Researcher: The target is a nucleotidyltransferase domain-containing protein from Thermodesulfobacteriota: MGLPEDLRRQLEAYFAEKEGVRRVILFGSRATSQATCRSDVDLLIVIDEKLPYLERLEKFCDLLLKFPTFEWDLLVWTEEELSKGKDRPFMREILKEGQVIYEREEKS

The starting nanobody, numbered sequentially like the target, is: QVQLVESGGGLVQPGGSLRLSCAASGFTVSDYTMAWFRQAPGKEREGVSWLNPLTGITTYVDSVKDRFTISRHNANNTVYLQMNMLKPEDTAIYYCAAGGGLRASDIEDFYLYWGQGTQVTVSS

The two are predicted to dock like this:
């Protein structure tokens, strides 16, 4: 609810093929079902590997090329970084109200 | 250990200029979105200027556009905010932040690292 179903399935496939993605959470207006077709797609991408932040953004910048009709905002954090920020007001809202659109199978 | 330390704040008359510095340790400033935020008395903290690490493009809120310039100097791992034509409404604590998303965002929780702030006061 918040993304077109075909886009959601394409994103699931996209992230399943990306190495090191733990899960992806949709937030913002599309997570709350208040989106229009021109609303930003805001994603929190949780990764395994601690990379310099610019390298994280470069890893996912092809998303913009594959889906050029959408405006994207990407946050790319490790699980450790997310744990440190989980109590911040907006991060709590993302974790409570966001939609998990991809999650890798349990690794332990 | 990551640390951001702002400096260069002070008291300045309207129309004056200041240059703020944000010295970083524990990471390389060219690898992160670097941003300046400010908090005026009695107001919420707001984004002011951003430097995109991927493109090098600088972004400003309308109220400071053409007066403020964000830049970075990689040799000393420092980000600057040159503030010209200062106005009383620019009076605030200015904070350096690192980490944001692909585009400029004034949502504070998106920034991984923050400095302690430096006071800028514009008064005659």
């Amino acid at each position: 609810m918040g993304l077109p179903e075909d886009l959601r399935r394409q994103l699931e496939a996209y992230f399943a093929e990306k190495e090191g993605v733990r899960r992806v959470i949709l937030f913002g207006s599309r997570a709350t079902s208040q989106a229009t077709c021109r609303s930003d797609v805001d994603l929190l991408i949780v990764i395994d590997e601690k990379l310099p932040y610019l390298e994280r953004l470069e890893k996912f910048c092809d998303l913009l090329l594959k889906f050029p009709t959408f405006e994207w905002d990407l946050l790319v954090w490790t699980e450790e970084e997310l744990s440190k920020g989980k109590d911040r007001p907006f991060m709590r809202e993302i974790l409570k109200e966001g939609q998990v659109i991809y999650e890798r199978e349990e690794k332990s | 250990q990551v640390q951001l330390v702002e400096s260069g704040g002070g008291l300045v008359q309207p129309g004056g200029s200041l240059r703020l510095s944000c010295a970083a340790s524990g990471f390389t400033v060219s690898d992160y979105t670097m941003a300046w935020f400010r908090q005026a008395p009695g107001k919420e903290r707001e984004g002011v200027s951003w430097l995109n690490p991927l493109t090098g493009i600088t972004t400003y809120v309308d109220s400071v556009k053409d007066r403020f310039t964000i830049s970075r100097h990689n040799a000393n791992n420092t980000v600057y905010l040159q503030m010209n034509m200062l106005k009383p409404e620019d009076t605030a604590i200015y904070y350096c932040a690192a980490g944001g998303g692909l585009r400029a965002s004034d949502i504070e929780d998106f920034y991984l690292y923050w400095g302690q702030g430096t006071q800028v006061t514009v008064s005659s």

Modeller: Every structure and binding outcome here is computed, not measured.

Researcher: What does Asp109→Tyr + Leu112→Val do in the binder's CDR3? Asp109 hydrogen-bonds to target Arg88 and the Phe90 backbone and touches Met91, while Leu112 rests against target Trp77 and Glu81.

Modeller: It underperforms badly in silico, with no reliable binding pose. Tyrosine may not reproduce aspartate's compact hydrogen bonding, and valine has less reach than leucine. Either could be responsible.

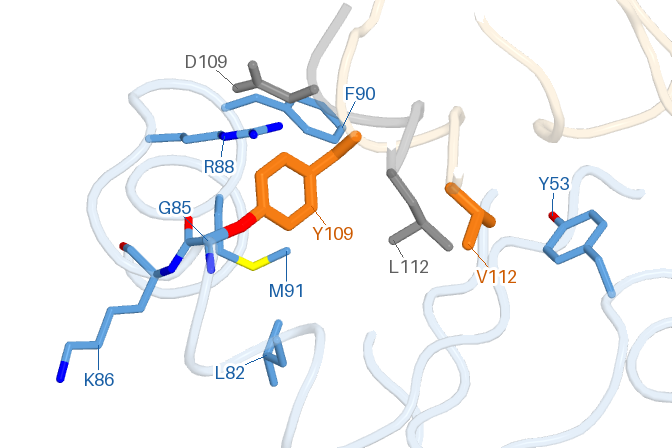
Asp109→Tyr + Leu112→Val near target Arg88, Phe90 and Met91, with old side chains gray, new ones orange and target residues blue. The close-ups each come from a single predicted structure, whose polar contacts are dashed; the text goes by what most predictions agree on, which may be fewer bonds.

Researcher: And Tyr32→Ile + Leu112→Gly? Tyr32, in CDR1, lies against target Tyr53, and Leu112 against target Trp77 and Glu81.

Modeller: Binding is predicted to be much weaker, and the placement is uncertain. Glycine removes the side chain that meets the target's tryptophan, a plausible cause, though isoleucine could contribute.

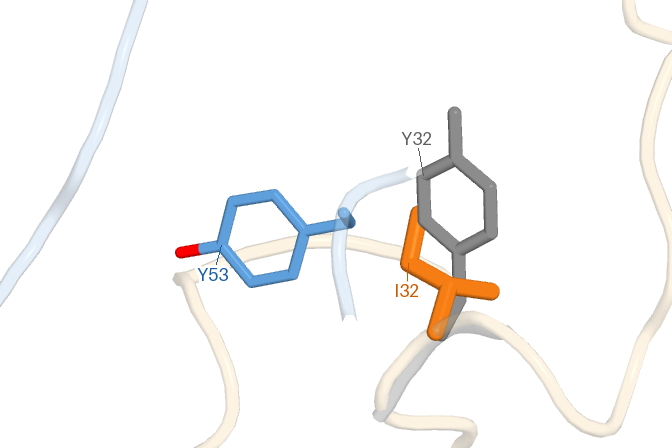
Tyr32→Ile beside target Tyr53, overlaid on the earlier pose.

Researcher: What about Leu54→Tyr + Arg103→Lys? The binder's CDR2 Leu54 touches target Leu54 and Glu58. Arg103, in CDR3, contacts target Asp73 and forms a salt bridge with Asp40.

Modeller: Predicted binding is about level, so the parent sequence stays. Tyrosine keeps only the target Leu54 contact, and lysine pairs with target Asp40 and Glu71. Binder Pro53 loses target Leu54, and binder Leu102 loses its hydrogen bond to target Asp73. Gains and losses may cancel.

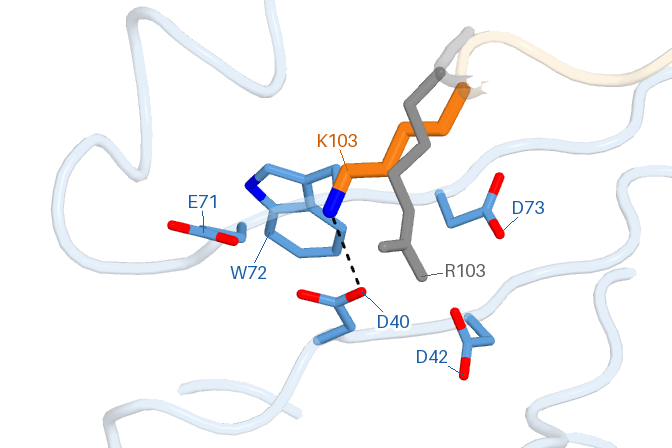
Arg103→Lys among target Asp40, Glu71 and Asp73.

Researcher: How does Gly100→Tyr + Gly101→Asn fare in CDR3? Gly100's backbone hydrogen-bonds to target Tyr53, while Gly101 only grazes target Tyr53 and the Asp73–Leu75 strand.

Modeller: It underperforms in silico and has no dependable pose. The loop runs close to the target here, so the added side chains may crowd it.

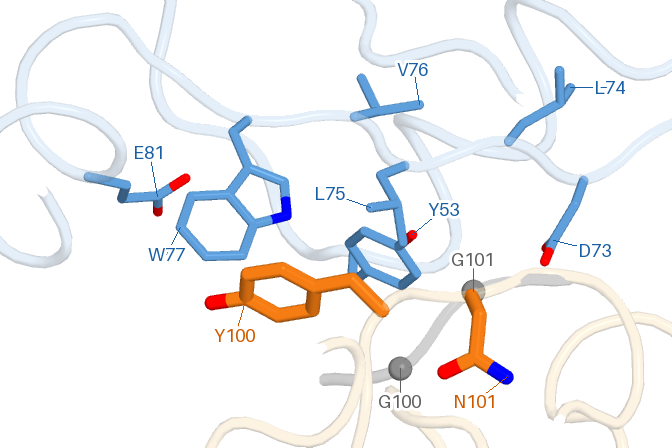
Gly100→Tyr + Gly101→Asn near target Tyr53, Leu74 and Leu75.

Researcher: What of Asp31→Ser + Leu102→Met? Asp31, in CDR1, touches target Pro52 and shares a backbone hydrogen bond with target Leu54. Leu102, in CDR3, contacts target Leu57 and Leu74, and its backbone bonds to Asp73.

Modeller: This is predicted to bind more tightly and becomes the parent sequence. Ser31 keeps the backbone bond but loses target Pro52. Met102 retains leucine's contacts, reaches target Leu64 and adds a backbone bond with Leu74. Its longer, flexible chain probably suits this leucine-rich patch, although serine may share the credit.

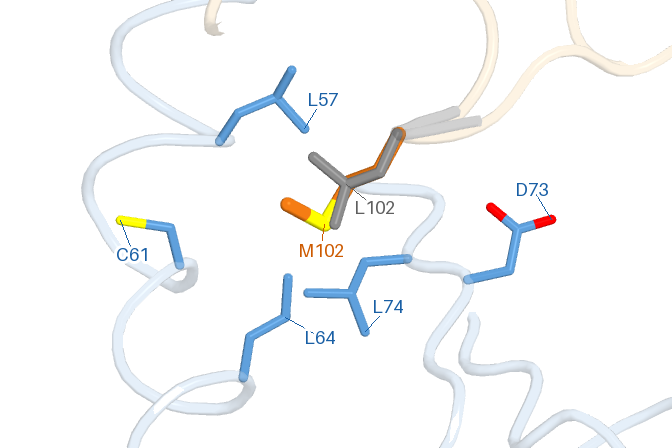
Leu102→Met among target Leu57, Leu64 and Leu74.

Researcher: On that parent sequence, how about Asp109→Trp + Tyr111→Asp in CDR3? Both old residues make backbone hydrogen bonds to target Arg88, and Asp109 also bonds to the target's Phe90 backbone.

Modeller: It falls far short of the parent sequence in silico, with no trustworthy pose. Tryptophan is bulky and lacks aspartate's hydrogen-bond acceptors, and a new aspartate at 111 apparently cannot compensate.

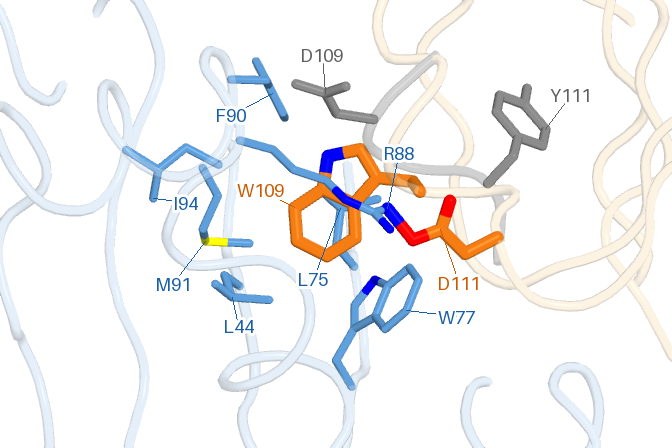
Asp109→Trp + Tyr111→Asp near target Arg88 and Phe90.

Researcher: And Asp109→Met alone, replacing that partner of target Arg88 and Phe90?

Modeller: It is predicted to bind far more weakly, without a settled pose. This isolates position 109. Tyrosine, tryptophan and methionine all lack the carboxylate, which likely anchors the binder to the backbone of this target loop.

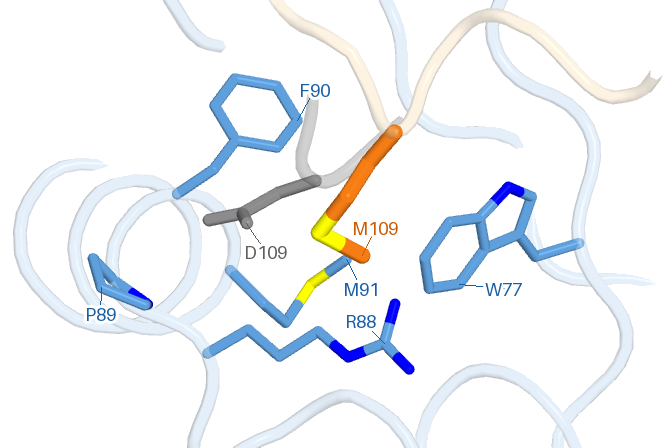
Asp109→Met beside target Arg88, Pro89 and Phe90.

Researcher: What happens with Leu54→Arg + Phe110→Leu? Binder Leu54 touches target Leu54, while Phe110, in CDR3, nestles among target Phe27, Leu75, Phe90, Met91 and Ile94.

Modeller: The pair underperforms by a wide margin in silico. Arg54 still touches target Leu54, but Leu110 reaches only target Leu75 and Phe90, and binder Met102 loses target Leu64. An underfilled hydrophobic pocket is the likelier cause, though arginine is not cleared.

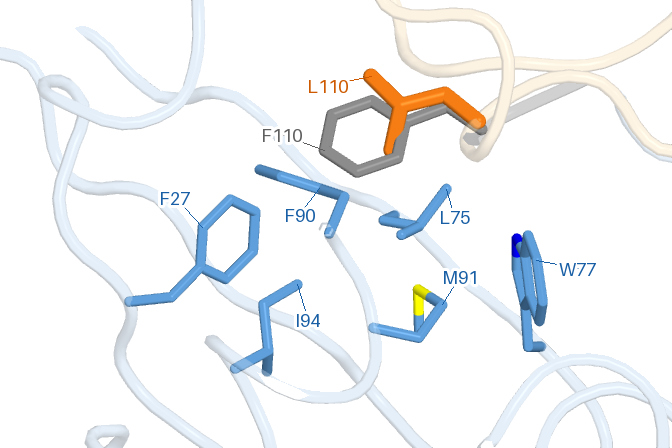
Phe110→Leu among target Phe27, Leu75, Phe90, Met91 and Ile94.

Researcher: How about Tyr32→Met + Gly101→Pro? Tyr32 leans on target Tyr53, and Gly101 just brushes target Tyr53 and the Asp73–Leu75 strand.

Modeller: It outperforms the parent sequence in silico, and both swaps carry forward. Met32 keeps target Tyr53 and Pro101 settles against target Leu75, though binder Met102 loses target Leu57. Proline may stiffen the loop while adding a compact nonpolar contact, but its effect is not separated from methionine's.

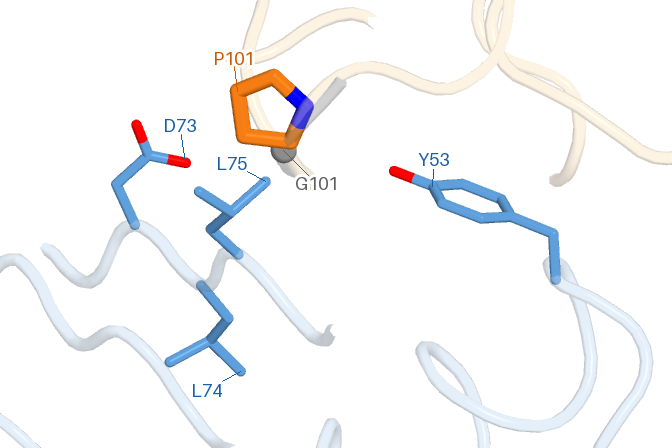
Gly101→Pro near target Tyr53, Leu74 and Leu75.

Researcher: What does Leu112→His do? The leucine now contacts target Tyr53, Trp77 and Glu81.

Modeller: Predicted binding is much weaker, and no convincing pose emerges. This single swap suggests that a flat, polar ring is a poor substitute for leucine against those aromatic residues.

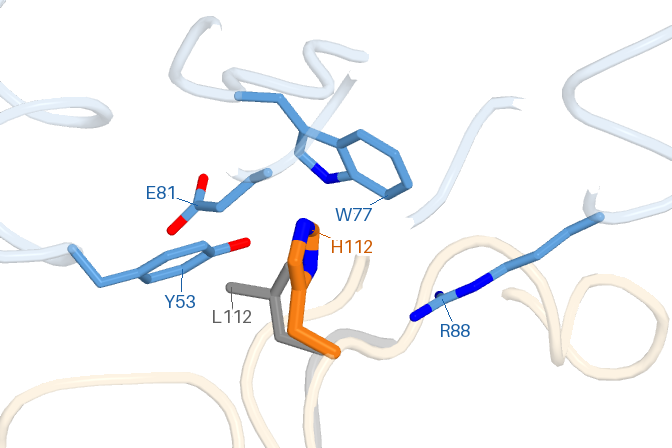
Leu112→His near target Tyr53, Trp77 and Glu81, overlaid on the earlier pose.

Researcher: And Tyr111→Asp + Leu112→Ile? Tyr111's backbone bonds to target Arg88, and Leu112 meets target Tyr53, Trp77 and Glu81.

Modeller: This underperforms severely in silico, leaving the pose unresolved. Isoleucine is hydrophobic but branches nearer the backbone, so leucine's shape may matter. However, Asp111 also appears in an earlier much weaker variant and could be to blame.

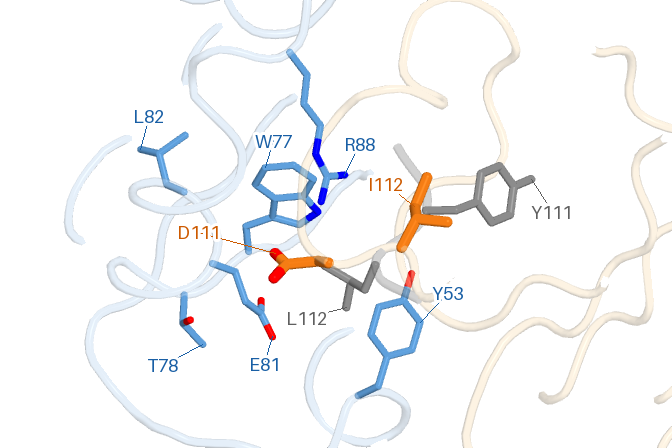
Tyr111→Asp + Leu112→Ile near target Trp77, Glu81 and Arg88, overlaid on the earlier pose.

Researcher: What about Ser31→Lys + Pro101→His? Ser31 has a backbone bond with target Leu54, and Pro101 rests on target Leu75.

Modeller: The variant is predicted to bind much more weakly and cannot be placed reliably. Histidine gives up proline's rigidity and may be too large beside the target strand. Lysine's share is unknown.

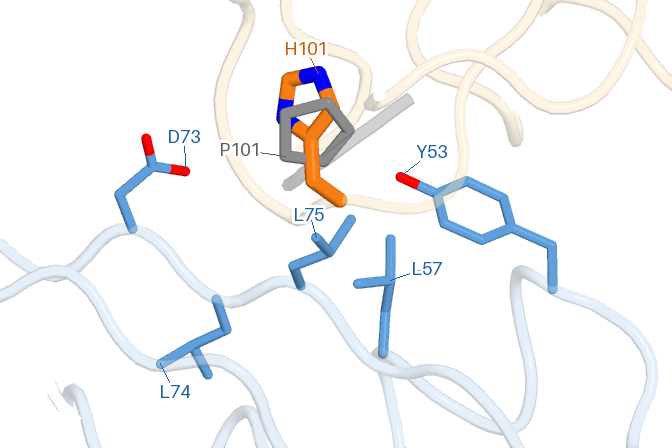
Pro101→His near target Tyr53, Asp73 and Leu75.

Researcher: How does Gly100→Met fare alone, where the binder's backbone bonds to target Tyr53?

Modeller: It underperforms heavily in silico, with no credible pose. As with tyrosine here, there may be no room for the side chain, or the loop may need a backbone shape that glycine adopts easily.

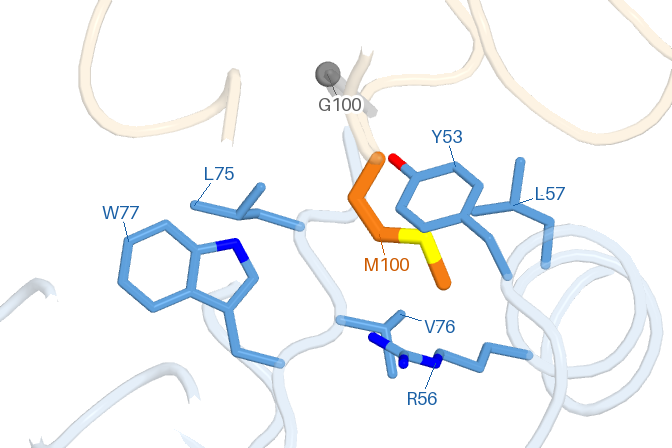
Gly100→Met near target Tyr53, Leu75 and Trp77, overlaid on the earlier pose.

Researcher: And Pro53→Ile in the binder's CDR2? The proline touches target Leu54.

Modeller: It is predicted to bind more tightly, making it the new parent sequence. Ile53 contacts the same leucine, while binder Leu54 loses its contacts with target Leu54 and Glu58. The contacts do not explain the gain, though isoleucine may fit that nonpolar surface more snugly.

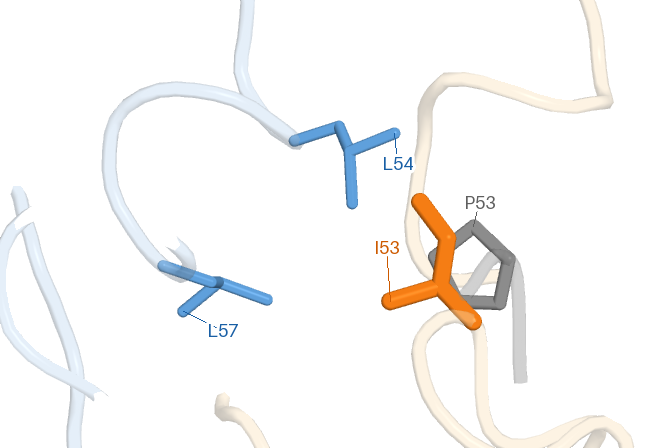
Pro53→Ile beside target Leu54 and Leu57.

Researcher: What comes of Ser31→Leu + Phe110→His? Ser31's backbone bonds with target Leu54, and Phe110 fills the pocket of target Phe27, Leu75, Phe90, Met91 and Ile94.

Modeller: It trails the parent sequence by a long way in silico, and its pose is uncertain. Like leucine at 110, histidine may fill the pocket poorly, and it also brings polarity. Leu31 could add to the loss.

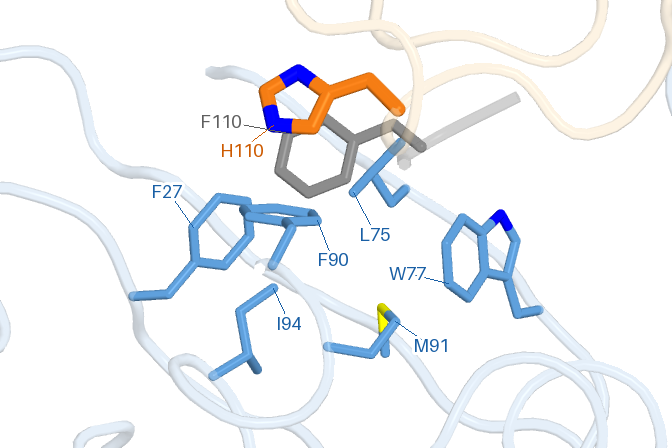
Phe110→His among target Phe27, Leu75, Phe90 and Ile94.

Researcher: How about Met32→Glu + Arg103→Leu? Met32 touches target Tyr53. Arg103 has its salt bridge to target Asp40, and both touches Asp73 and bonds to it through the backbone.

Modeller: Predicted binding is essentially unchanged, and neither swap is kept. Leu103 holds on to target Asp73 but loses the salt bridge. Glu32 still touches target Tyr53, and both it and binder Ser31 gain hydrogen bonds to that residue's backbone. Either the salt bridge is dispensable or these bonds offset its loss.

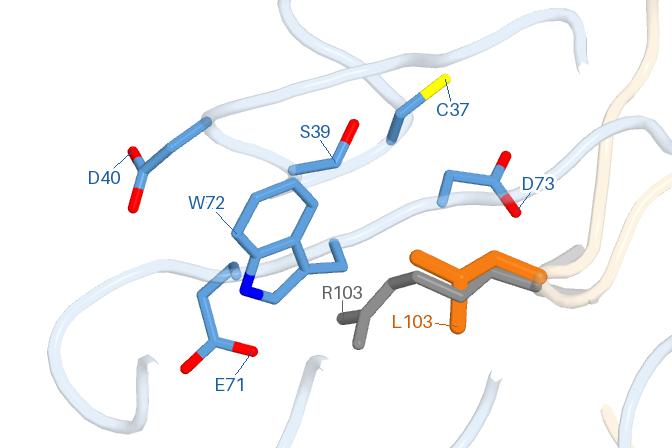
Arg103→Leu near target Asp40, Glu71 and Asp73.

Researcher: And Gly99→Met + Pro101→Tyr in CDR3? Gly99 skims target Tyr53 and Trp77, while Pro101 sits against target Leu75.

Modeller: Much weaker binding is predicted, with no clear pose. Both swaps add bulk where the loop probably has little clearance, and either could dislodge it.

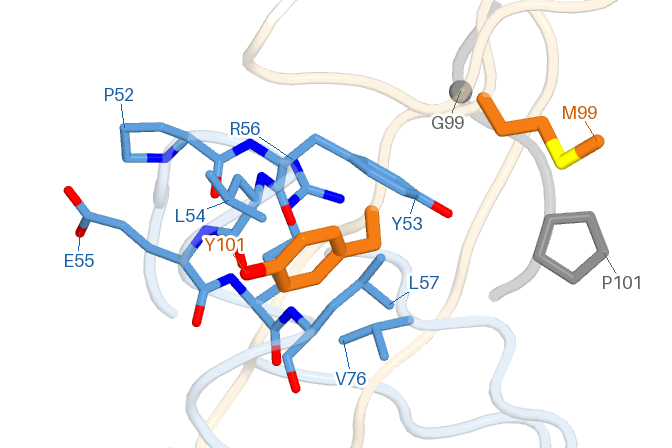
Gly99→Met + Pro101→Tyr near target Tyr53 and Leu57, overlaid on the earlier pose.

Researcher: What about Ser30→Arg + Gly100→Met? Ser30, in CDR1, hardly reaches target Leu54, and Gly100's backbone bonds to target Tyr53.

Modeller: It underperforms drastically in silico and lacks a reliable pose. Met100 already causes a large drop by itself, so this says little about Arg30.

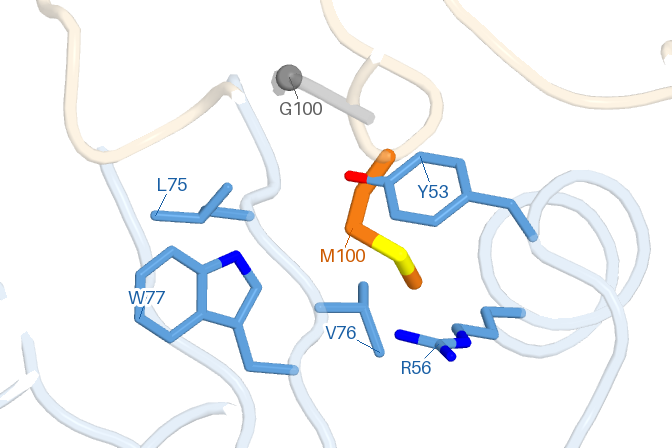
Gly100→Met near target Tyr53, Arg56 and Trp77, overlaid on the earlier pose.

Researcher: And Gly99→Trp alone, where the glycine lightly brushes target Tyr53 and Trp77?

Modeller: It is predicted to bind far more weakly, again without a dependable pose. Together with the methionine variant, this suggests that glycine's sparse contacts reflect a tight spot with no cavity to fill.

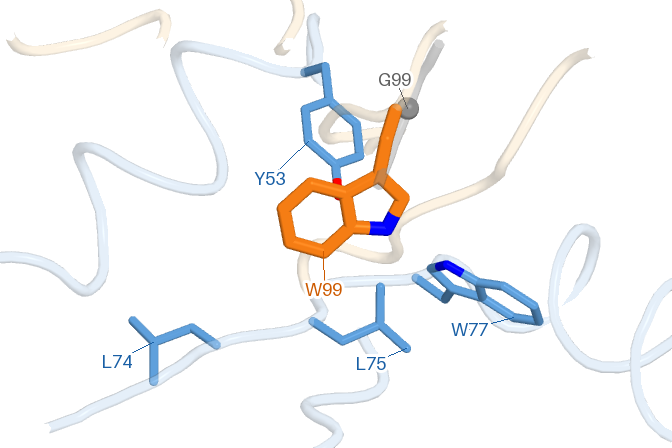
Gly99→Trp near target Tyr53 and Trp77, overlaid on the earlier pose.

Researcher: Which design is best overall?

Modeller: The one carrying Asp31→Ser + Tyr32→Met + Pro53→Ile + Gly101→Pro + Leu102→Met. It far outperforms the start in silico, with a confidently modelled interface. Its sequence is: QVQLVESGGGLVQPGGSLRLSCAASGFTVSSMTMAWFRQAPGKEREGVSWLNILTGITTYVDSVKDRFTISRHNANNTVYLQMNMLKPEDTAIYYCAAGGPMRASDIEDFYLYWGQGTQVTVSS

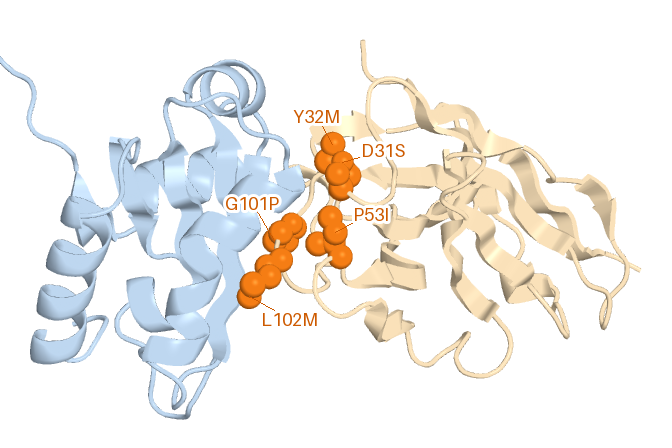
The whole final complex, with the target pale blue, the binder pale orange and side chains that differ from the start as orange spheres.

Researcher: What does this target want from a binder?

Modeller: The predictions favor an interface carried mainly by CDR3. They favor Asp109 bonding to the target's Arg88–Phe90 loop, Phe110 filling the neighboring hydrophobic pocket, and Leu112 against target Tyr53, Trp77 and Glu81. Binder Ile107 also touches target Phe90, and Tyr111 bonds to target Arg88, though neither is tested alone.

They also favor glycines at binder positions 99 and 100, a compact proline at 101, and a flexible hydrophobic residue at 102, where methionine meets target Leu64, Trp72 and Leu74. Around target Tyr53 and Leu54, the best design uses Ser31, Met32 and Ile53. Binder positions 32, 54 and 103 appear more tolerant, judging from paired swaps.

The swaps to avoid, by these predictions, add bulk at binder positions 99 to 101, remove the carboxylate at 109, put a smaller or polar residue at 110, or replace the leucine at 112.